Client: What is the starting design, and how does it sit?

The target is a DUF1993 domain-containing protein from Phenylobacterium sp.: MNPLSFQAMVVINFSKQWPARVAGLEVPESIDETLDLAGYKAEIAKAKDWLAGLTAEKLAGREDVPVTFNLGMMEPTLPGQTWLTGFSTTNVYFHLSIAYAILRARGVPLGKPDMFAGGL

The starting nanobody is: QVQLAESGGGLVQPGGSLRLSCSASGGTSSLNSMGWYRQAPGKQRELVASIYLYGSGRTNYADSVKGRFTISRDNVEKRVYLEMNNLKPEDTAVYYCNAESIYRPYWGQGTQVTVSS

Folding the sequences together gives this model.
Amino acid sequence: MNPLSFQAMVVINFSKQWPARVAGLEVPESIDETLDLAGYKAEIAKAKDWLAGLTAEKLAGREDVPVTFNLGMMEPTLPGQTWLTGFSTTNVYFHLSIAYAILRARGVPLGKPDMFAGGL
Amino acid sequence: QVQLAESGGGLVQPGGSLRLSCSASGGTSSLNSMGWYRQAPGKQRELVASIYLYGSGRTNYADSVKGRFTISRDNVEKRVYLEMNNLKPEDTAVYYCNAESIYRPYWGQGTQVTVSS
């Protein structure tokens, strides 16, 4: 199992990069998994600011636009909405859940309600 | 997490040859391609060659190196090689090993290649 720092990196990168790929925008640069806590907090704040600028207009009409991405054993071409709502969303919550489990194993008092801290 | 180690750079005369090697260690199971980029002073980093780590190992080359450079892989050792033949002064650069995963790119520290008489 990859460490907490890796889980945080994937959540941050995917949250920006997949919307950008689907929207046909310049893809934000990846962060790495070696930051300290202040570094991760700063990158989360920057990702939130970037997403605040991602308007509905930028995504309009992108649902069926094909995007090709190399997954290793395969390089599928899929509709933009499949990448974003299927692939990226699933990955973000998968890695967020692993981060959650790691923190609980280390004694942080997290529960399911904390998964909704960002709102409904 | 993934660590890349390059070797094989150095000083060579025009027309000479060098072989670069790069090994990947750490969480390498997510890697889907490896290769080299290069950066000369005052220029942007550019792709030199890449190879997929799956299937038959499809390769890509920059036009400027086609026919002179050959990339190959050892998937068991997670290692790639760049055979550089008929080197020219314009090939002088720092050569960086690159590995791509679905999560992020990884970069080596670079190895200097200098082609001069």

Consultant: The structures and outcomes here are all predictions, with no measured affinities behind them. Numbering runs sequentially along each chain. The binder's CDR3 sets Y103 against the target's helical F6, V10, F14 and H95, with I102 and R104 making contacts on either side. CDR1 and CDR2 meet the target loop spanning N70 to E75.

Client: How does the first trial, N32F/Y54G/R104A, fare?

Consultant: Binder N32 and Y54 hydrogen-bond to target N70, while R104 touches M9 and forms a salt bridge with E33. The variant comes out far behind in the prediction, with no reliable pose. Losing those polar contacts may explain it, but no single substitution can be blamed.

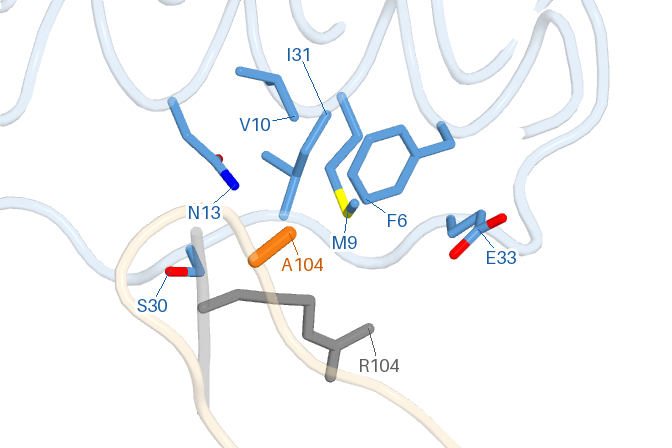
R104A near target M9, N13 and E33, with the old side chain gray, the new one orange and target residues blue. These views use one predicted model apiece and draw its polar contacts as dashes; the text counts only contacts that most of the models share.

Client: What about P105T?

Consultant: P105, in CDR3, only grazes target S30. The substitution is predicted to weaken binding greatly, leaving the pose uncertain. So faint a contact does not explain this; proline may help shape the loop.

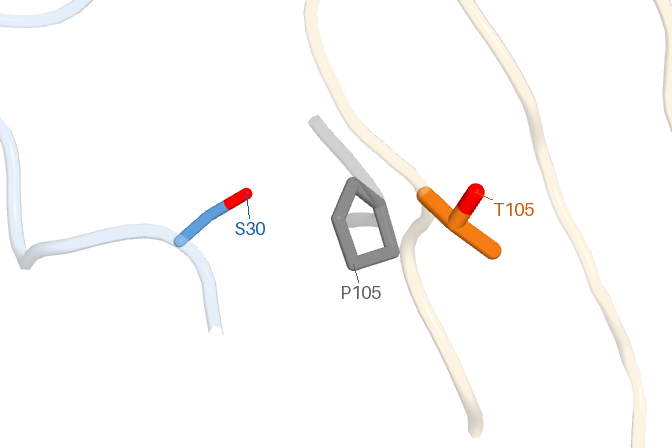
P105T beside target S30.

Client: And Y54M/I102T/Y103V?

Consultant: Y54 bonds to target N70, I102 rests against F69 and L71, and Y103 covers the helical patch. The modelled interaction gets much weaker, with no dependable placement. Smaller CDR3 side chains probably bury less hydrophobic surface, though Y54M could contribute too.

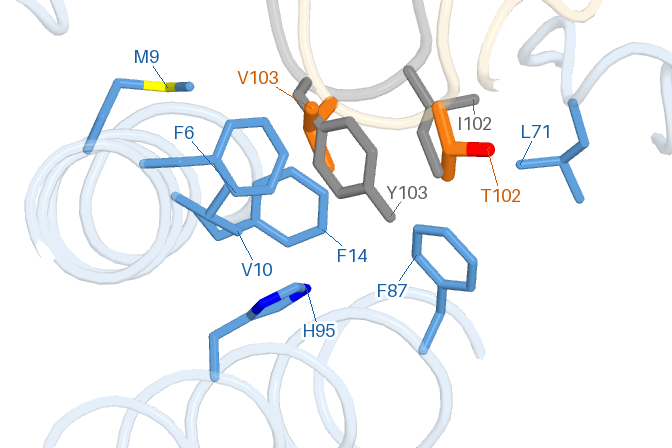
I102T and Y103V near target F6, V10, F14 and L71.

Client: What does Y52V do?

Consultant: Y52, in CDR2, hydrogen-bonds to target E75. The prediction is essentially unchanged. Valine merely brushes N70, suggesting that the tyrosine's bond is dispensable.

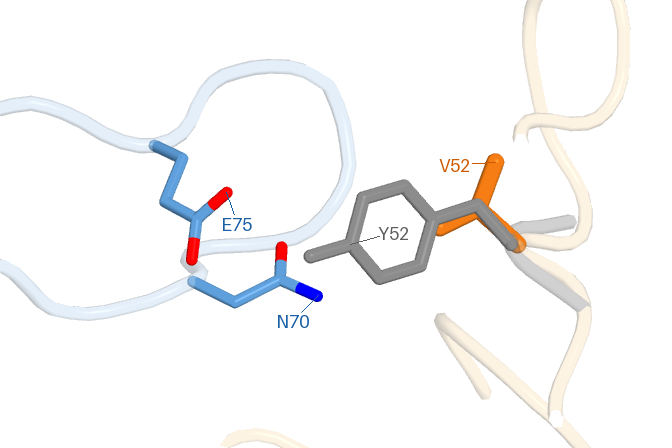
Y52V with target N70 and E75.

Client: And Y52R?

Consultant: This replaces the same tyrosine and its bond to target E75. It is predicted to strengthen binding and becomes the running best. Arginine forms a salt bridge with E75, so the complementary charge plausibly helps.

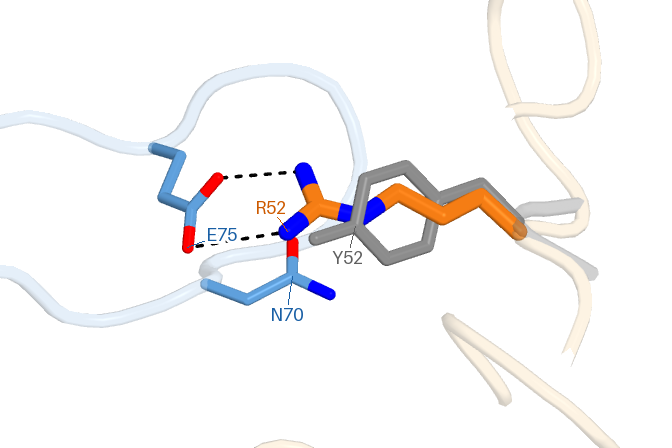
Y52R with target N70 and E75.

Client: How does S33T/I102Y/P105T compare?

Consultant: Binder S33, in CDR1, has no steady contact, I102 meets target F69 and L71, and P105 grazes S30. The combination comes out far ahead in the prediction, and all of it carries forward.

The pose shifts. Binder T33 hydrogen-bonds to N70, and Y102 nestles against F14, L71 and F87, a hydrophobic group suited to a ring. T105 bonds to R21, touches V27 and pairs its backbone with S30. Framework R45 gains a salt bridge with target E26, while binder R58 loses one with E75. Since P105T alone fared badly in the starting design, its effect seems to depend on its companions.

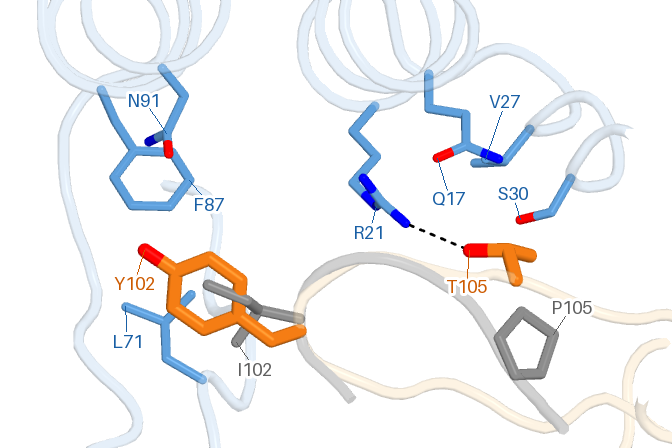
I102Y and P105T among target R21, V27, S30, L71 and F87.

Client: What happens with the reversal, T105P?

Consultant: T105 holds target R21, V27 and S30. Restoring proline is computed to be strongly unfavorable. The pose moves again, proline only skims S30, and binder T33 and R45 lose their contacts. Proline has no backbone NH to donate, which probably prevents the pairing with S30.

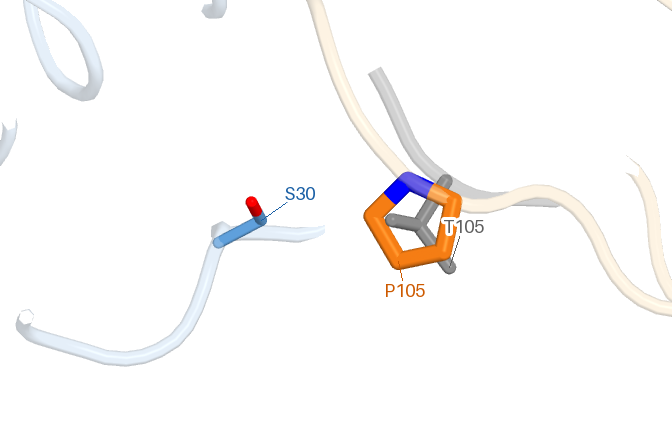
T105P beside target S30, with the old binder laid onto the new pose.

Client: What about N32S/R52S/Y103F?

Consultant: Binder N32 bonds to target N70's backbone, R52 pairs with E75, and Y103 lies against F6, V10 and F14, with a backbone bond to N13. Predicted binding weakens sharply, and no trustworthy pose emerges. The lost amide, charge or hydroxyl could each matter; this trial cannot separate them.

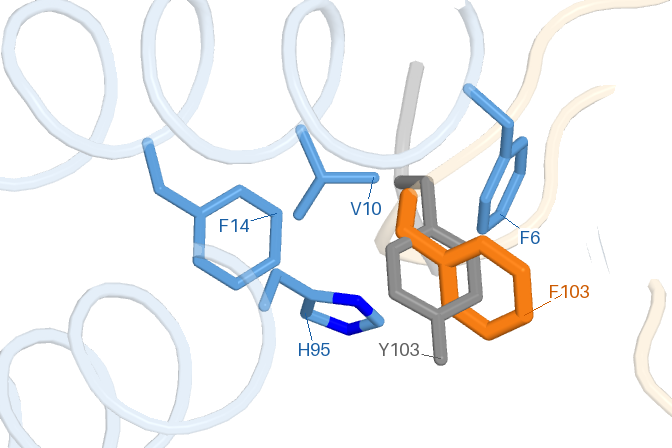
Y103F among target F6, V10, F14 and H95.

Client: And Y54N/S101E/R104F?

Consultant: Y54 bonds to target N70 and G72, S101 in CDR3 lightly touches F69, and R104 bridges to E33. This variant falls far behind in the prediction, without a settled pose. Removing a positive charge and adding a negative one may suit this largely acidic site poorly.

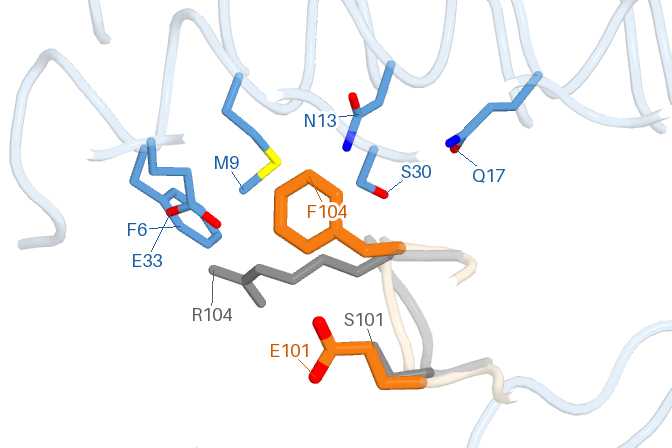
R104F and S101E near target M9, S30 and E33, with the variant laid onto the earlier design's pose.

Client: What does S101I do by itself?

Consultant: Serine has just that faint contact with target F69. The modelled interaction becomes far weaker, and the placement is unreliable. Contacts do not explain it, but a bulky, branched side chain might distort CDR3.

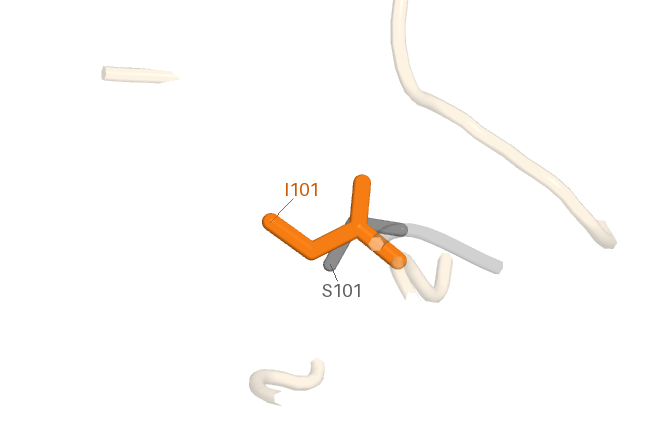
S101I, with no target residue close enough to be drawn.

Client: And T105G?

Consultant: Threonine contacts target R21 and V27 and pairs with the S30 backbone. Glycine is computed to be highly unfavorable and yields no convincing pose. It retains a backbone NH, so the likely problem is added flexibility.

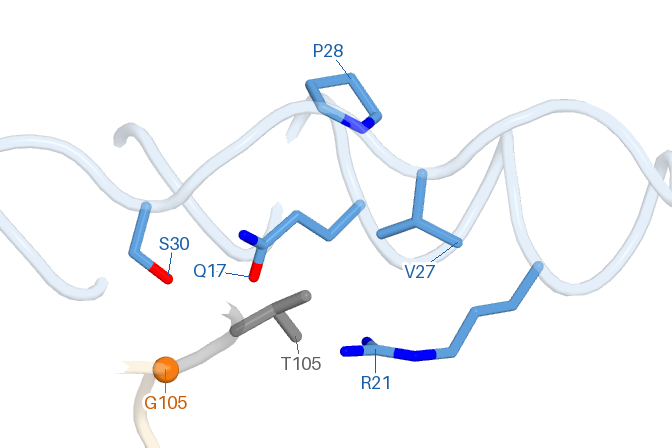
T105G near target R21, V27 and S30.

Client: How about Y54K?

Consultant: Y54, in CDR2, hydrogen-bonds to target N70 and the backbone of G72. Lysine comes out ahead in the prediction and joins the running best. It makes no steady contact, so direct interactions cannot account for the gain. Longer-range attraction to the acidic target is one possibility.

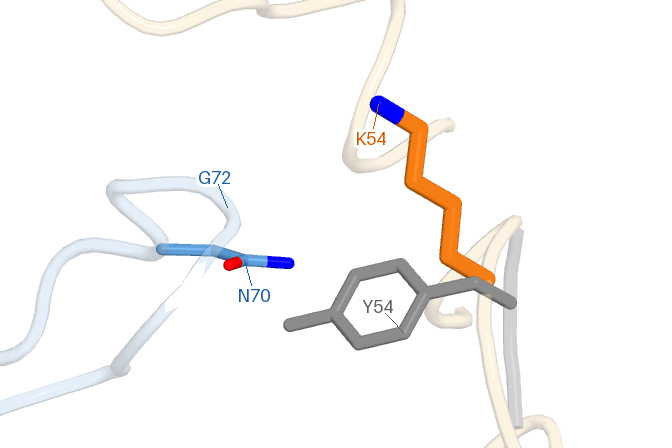
Y54K near target N70 and G72.

Client: What about R52S alone?

Consultant: R52 forms the salt bridge with target E75. Predicted binding holds level, so arginine stays. Serine bonds to N70 instead, perhaps compensating, although binder W107 loses a backbone bond to E29. This hints that the earlier N32S/R52S/Y103F result owed more to its other substitutions.

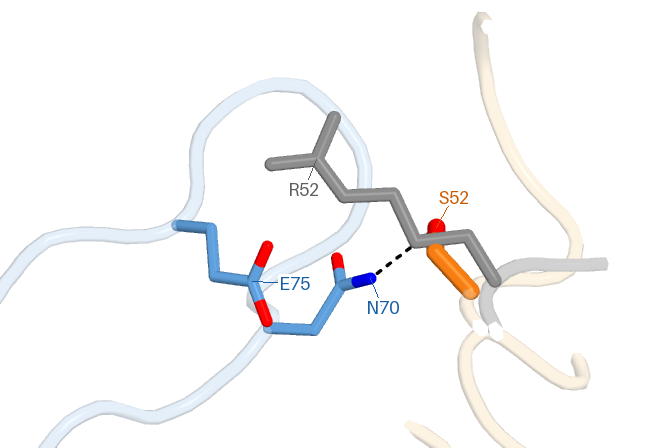
R52S with target N70 and E75.

Client: And R52F/Y102L/Y106Q?

Consultant: R52 pairs with target E75, Y102 meets F14, L71 and F87, and Y106 in CDR3 skims E29 and S30. Together the substitutions are predicted to weaken binding. F52 rests on N70 and E75, Q106 remains peripheral, and L102 keeps only L71. Reduced hydrophobic contact at 102 is a plausible cause, though it is not isolated, and binder T33 and W107 also lose bonds.

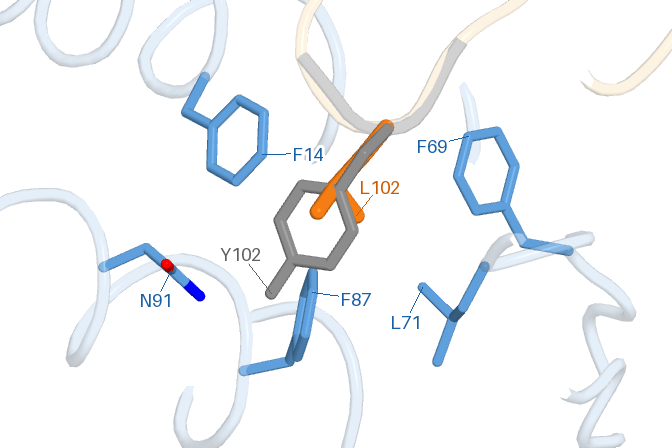
Y102L among target F14, L71 and F87.

Client: What does T105A do?

Consultant: It removes the threonine side chain that reaches target R21 and V27. The modelled interaction is about as strong as before, and threonine remains. Alanine loses those contacts but preserves the backbone bonds to S30. Taken with proline and glycine, this suggests that the position needs a free NH and some conformational restraint more than a hydroxyl.

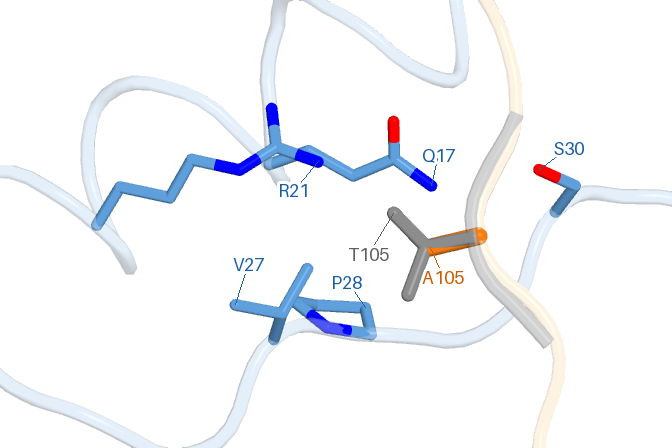
T105A near target R21, V27 and S30.

Client: And R52Y/R104A/T105A?

Consultant: R52 bridges to target E75, R104 bridges to E33 and touches M9 and S30, and T105 contacts R21, V27 and S30. The set is computed to be very unfavorable. Y52 hydrogen-bonds to E75 and A105 keeps its backbone pairing, but A104 scarcely reaches the target. Because T105A alone was neutral, losing R104 is the leading suspect, though R52Y may share the cost.

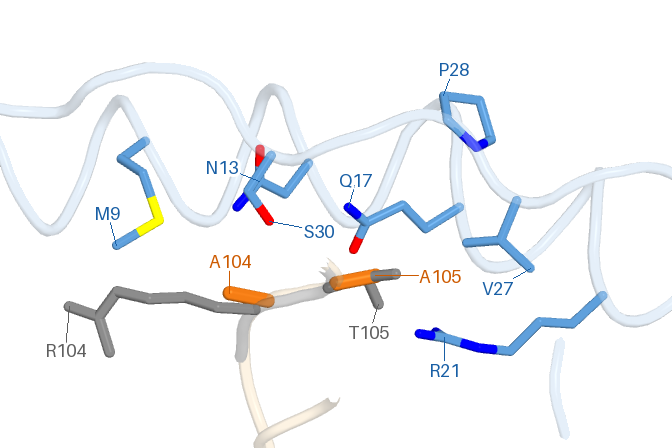
R104A and T105A near target M9, N13, R21 and S30.

Client: How does R52N fare?

Consultant: The arginine's salt bridge with target E75 is again removed. The prediction shows no real change, and the running best stands. Asparagine bonds to N70 and E75, and binder R58 takes up a salt bridge with E75. These may offset the loss, along with that of bonds from binder T33 and W107.

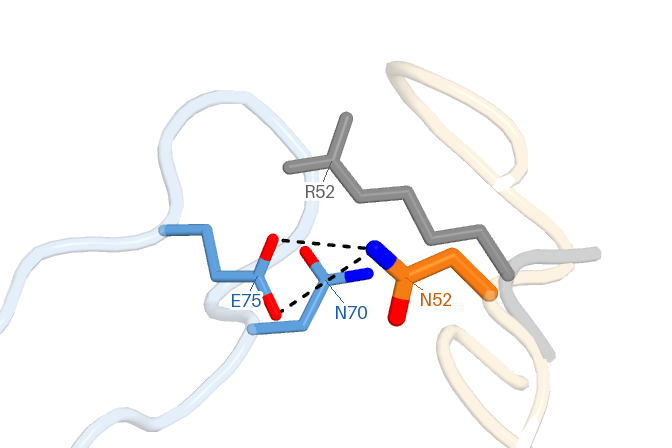
R52N with target N70 and E75.

Client: What about E100Q?

Consultant: E100, in CDR3, forms a salt bridge with target R21 and lies against F69. The substitution is computed to be roughly neutral and is not kept. Glutamine still hydrogen-bonds to R21, so a polar partner appears sufficient.

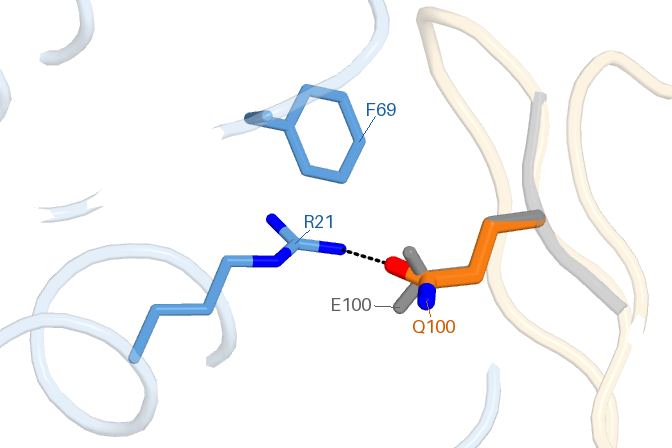
E100Q with target R21 and F69.

Client: And S101G?

Consultant: Serine makes only glancing contact with target F69. Glycine comes out even in the prediction and is not adopted. It grazes F69 too, while binder Y106 replaces R104 against S30. Compared with isoleucine, this suggests that small size is what matters here.

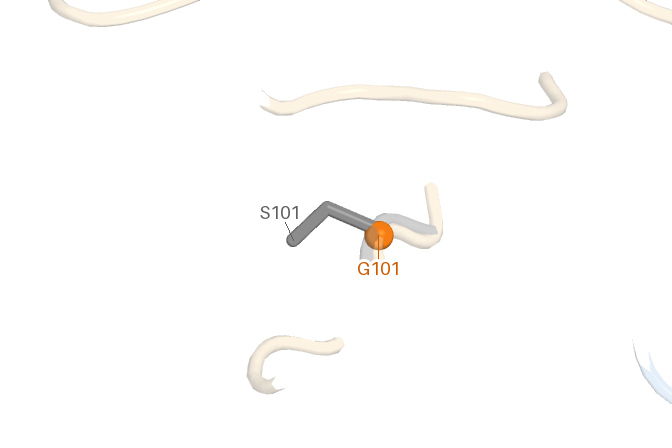
S101G, with no target residue close enough to be drawn.

Client: Which design is best overall?

Consultant: The one carrying S33T/Y52R/Y54K/I102Y/P105T, which comes out far ahead of the start in the prediction, with a confidently modelled interface.

Its sequence is: QVQLAESGGGLVQPGGSLRLSCSASGGTSSLNTMGWYRQAPGKQRELVASIRLKGSGRTNYADSVKGRFTISRDNVEKRVYLEMNNLKPEDTAVYYCNAESYYRTYWGQGTQVTVSS

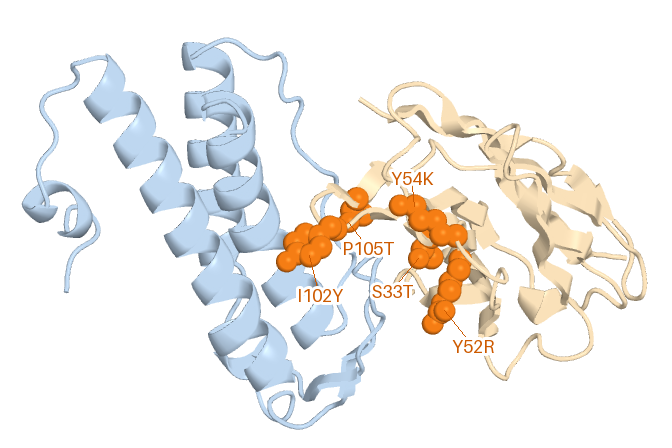
The final complex, with the target pale blue, the binder pale orange and side chains that differ from the start as orange spheres.

Client: What does this target want from a binder?

Consultant: The predictions favor an interface centered on CDR3. Tyrosines at binder positions 102 and 103 cover the target's hydrophobic F6, V10, F14, L71 and F87, and R104 pairs with target E33. Support for these choices comes from combined substitutions, so their individual weights are uncertain. Position 105 takes threonine or alanine, allowing backbone pairing with target S30. Position 101 suits serine or glycine, and 100 accepts glutamate or glutamine facing target R21.

Around that core, binder N32 and T33 bond to target N70, and framework R45 and W107 meet the loop from E26 to E29. Position 52 accepts arginine, serine or asparagine near target N70 and E75, and lysine is favored over tyrosine at 54. In the final pose, the predictions argue against proline or glycine at 105 and isoleucine at 101 and, more tentatively, against shrinking the CDR3 aromatics or removing the charge at 104.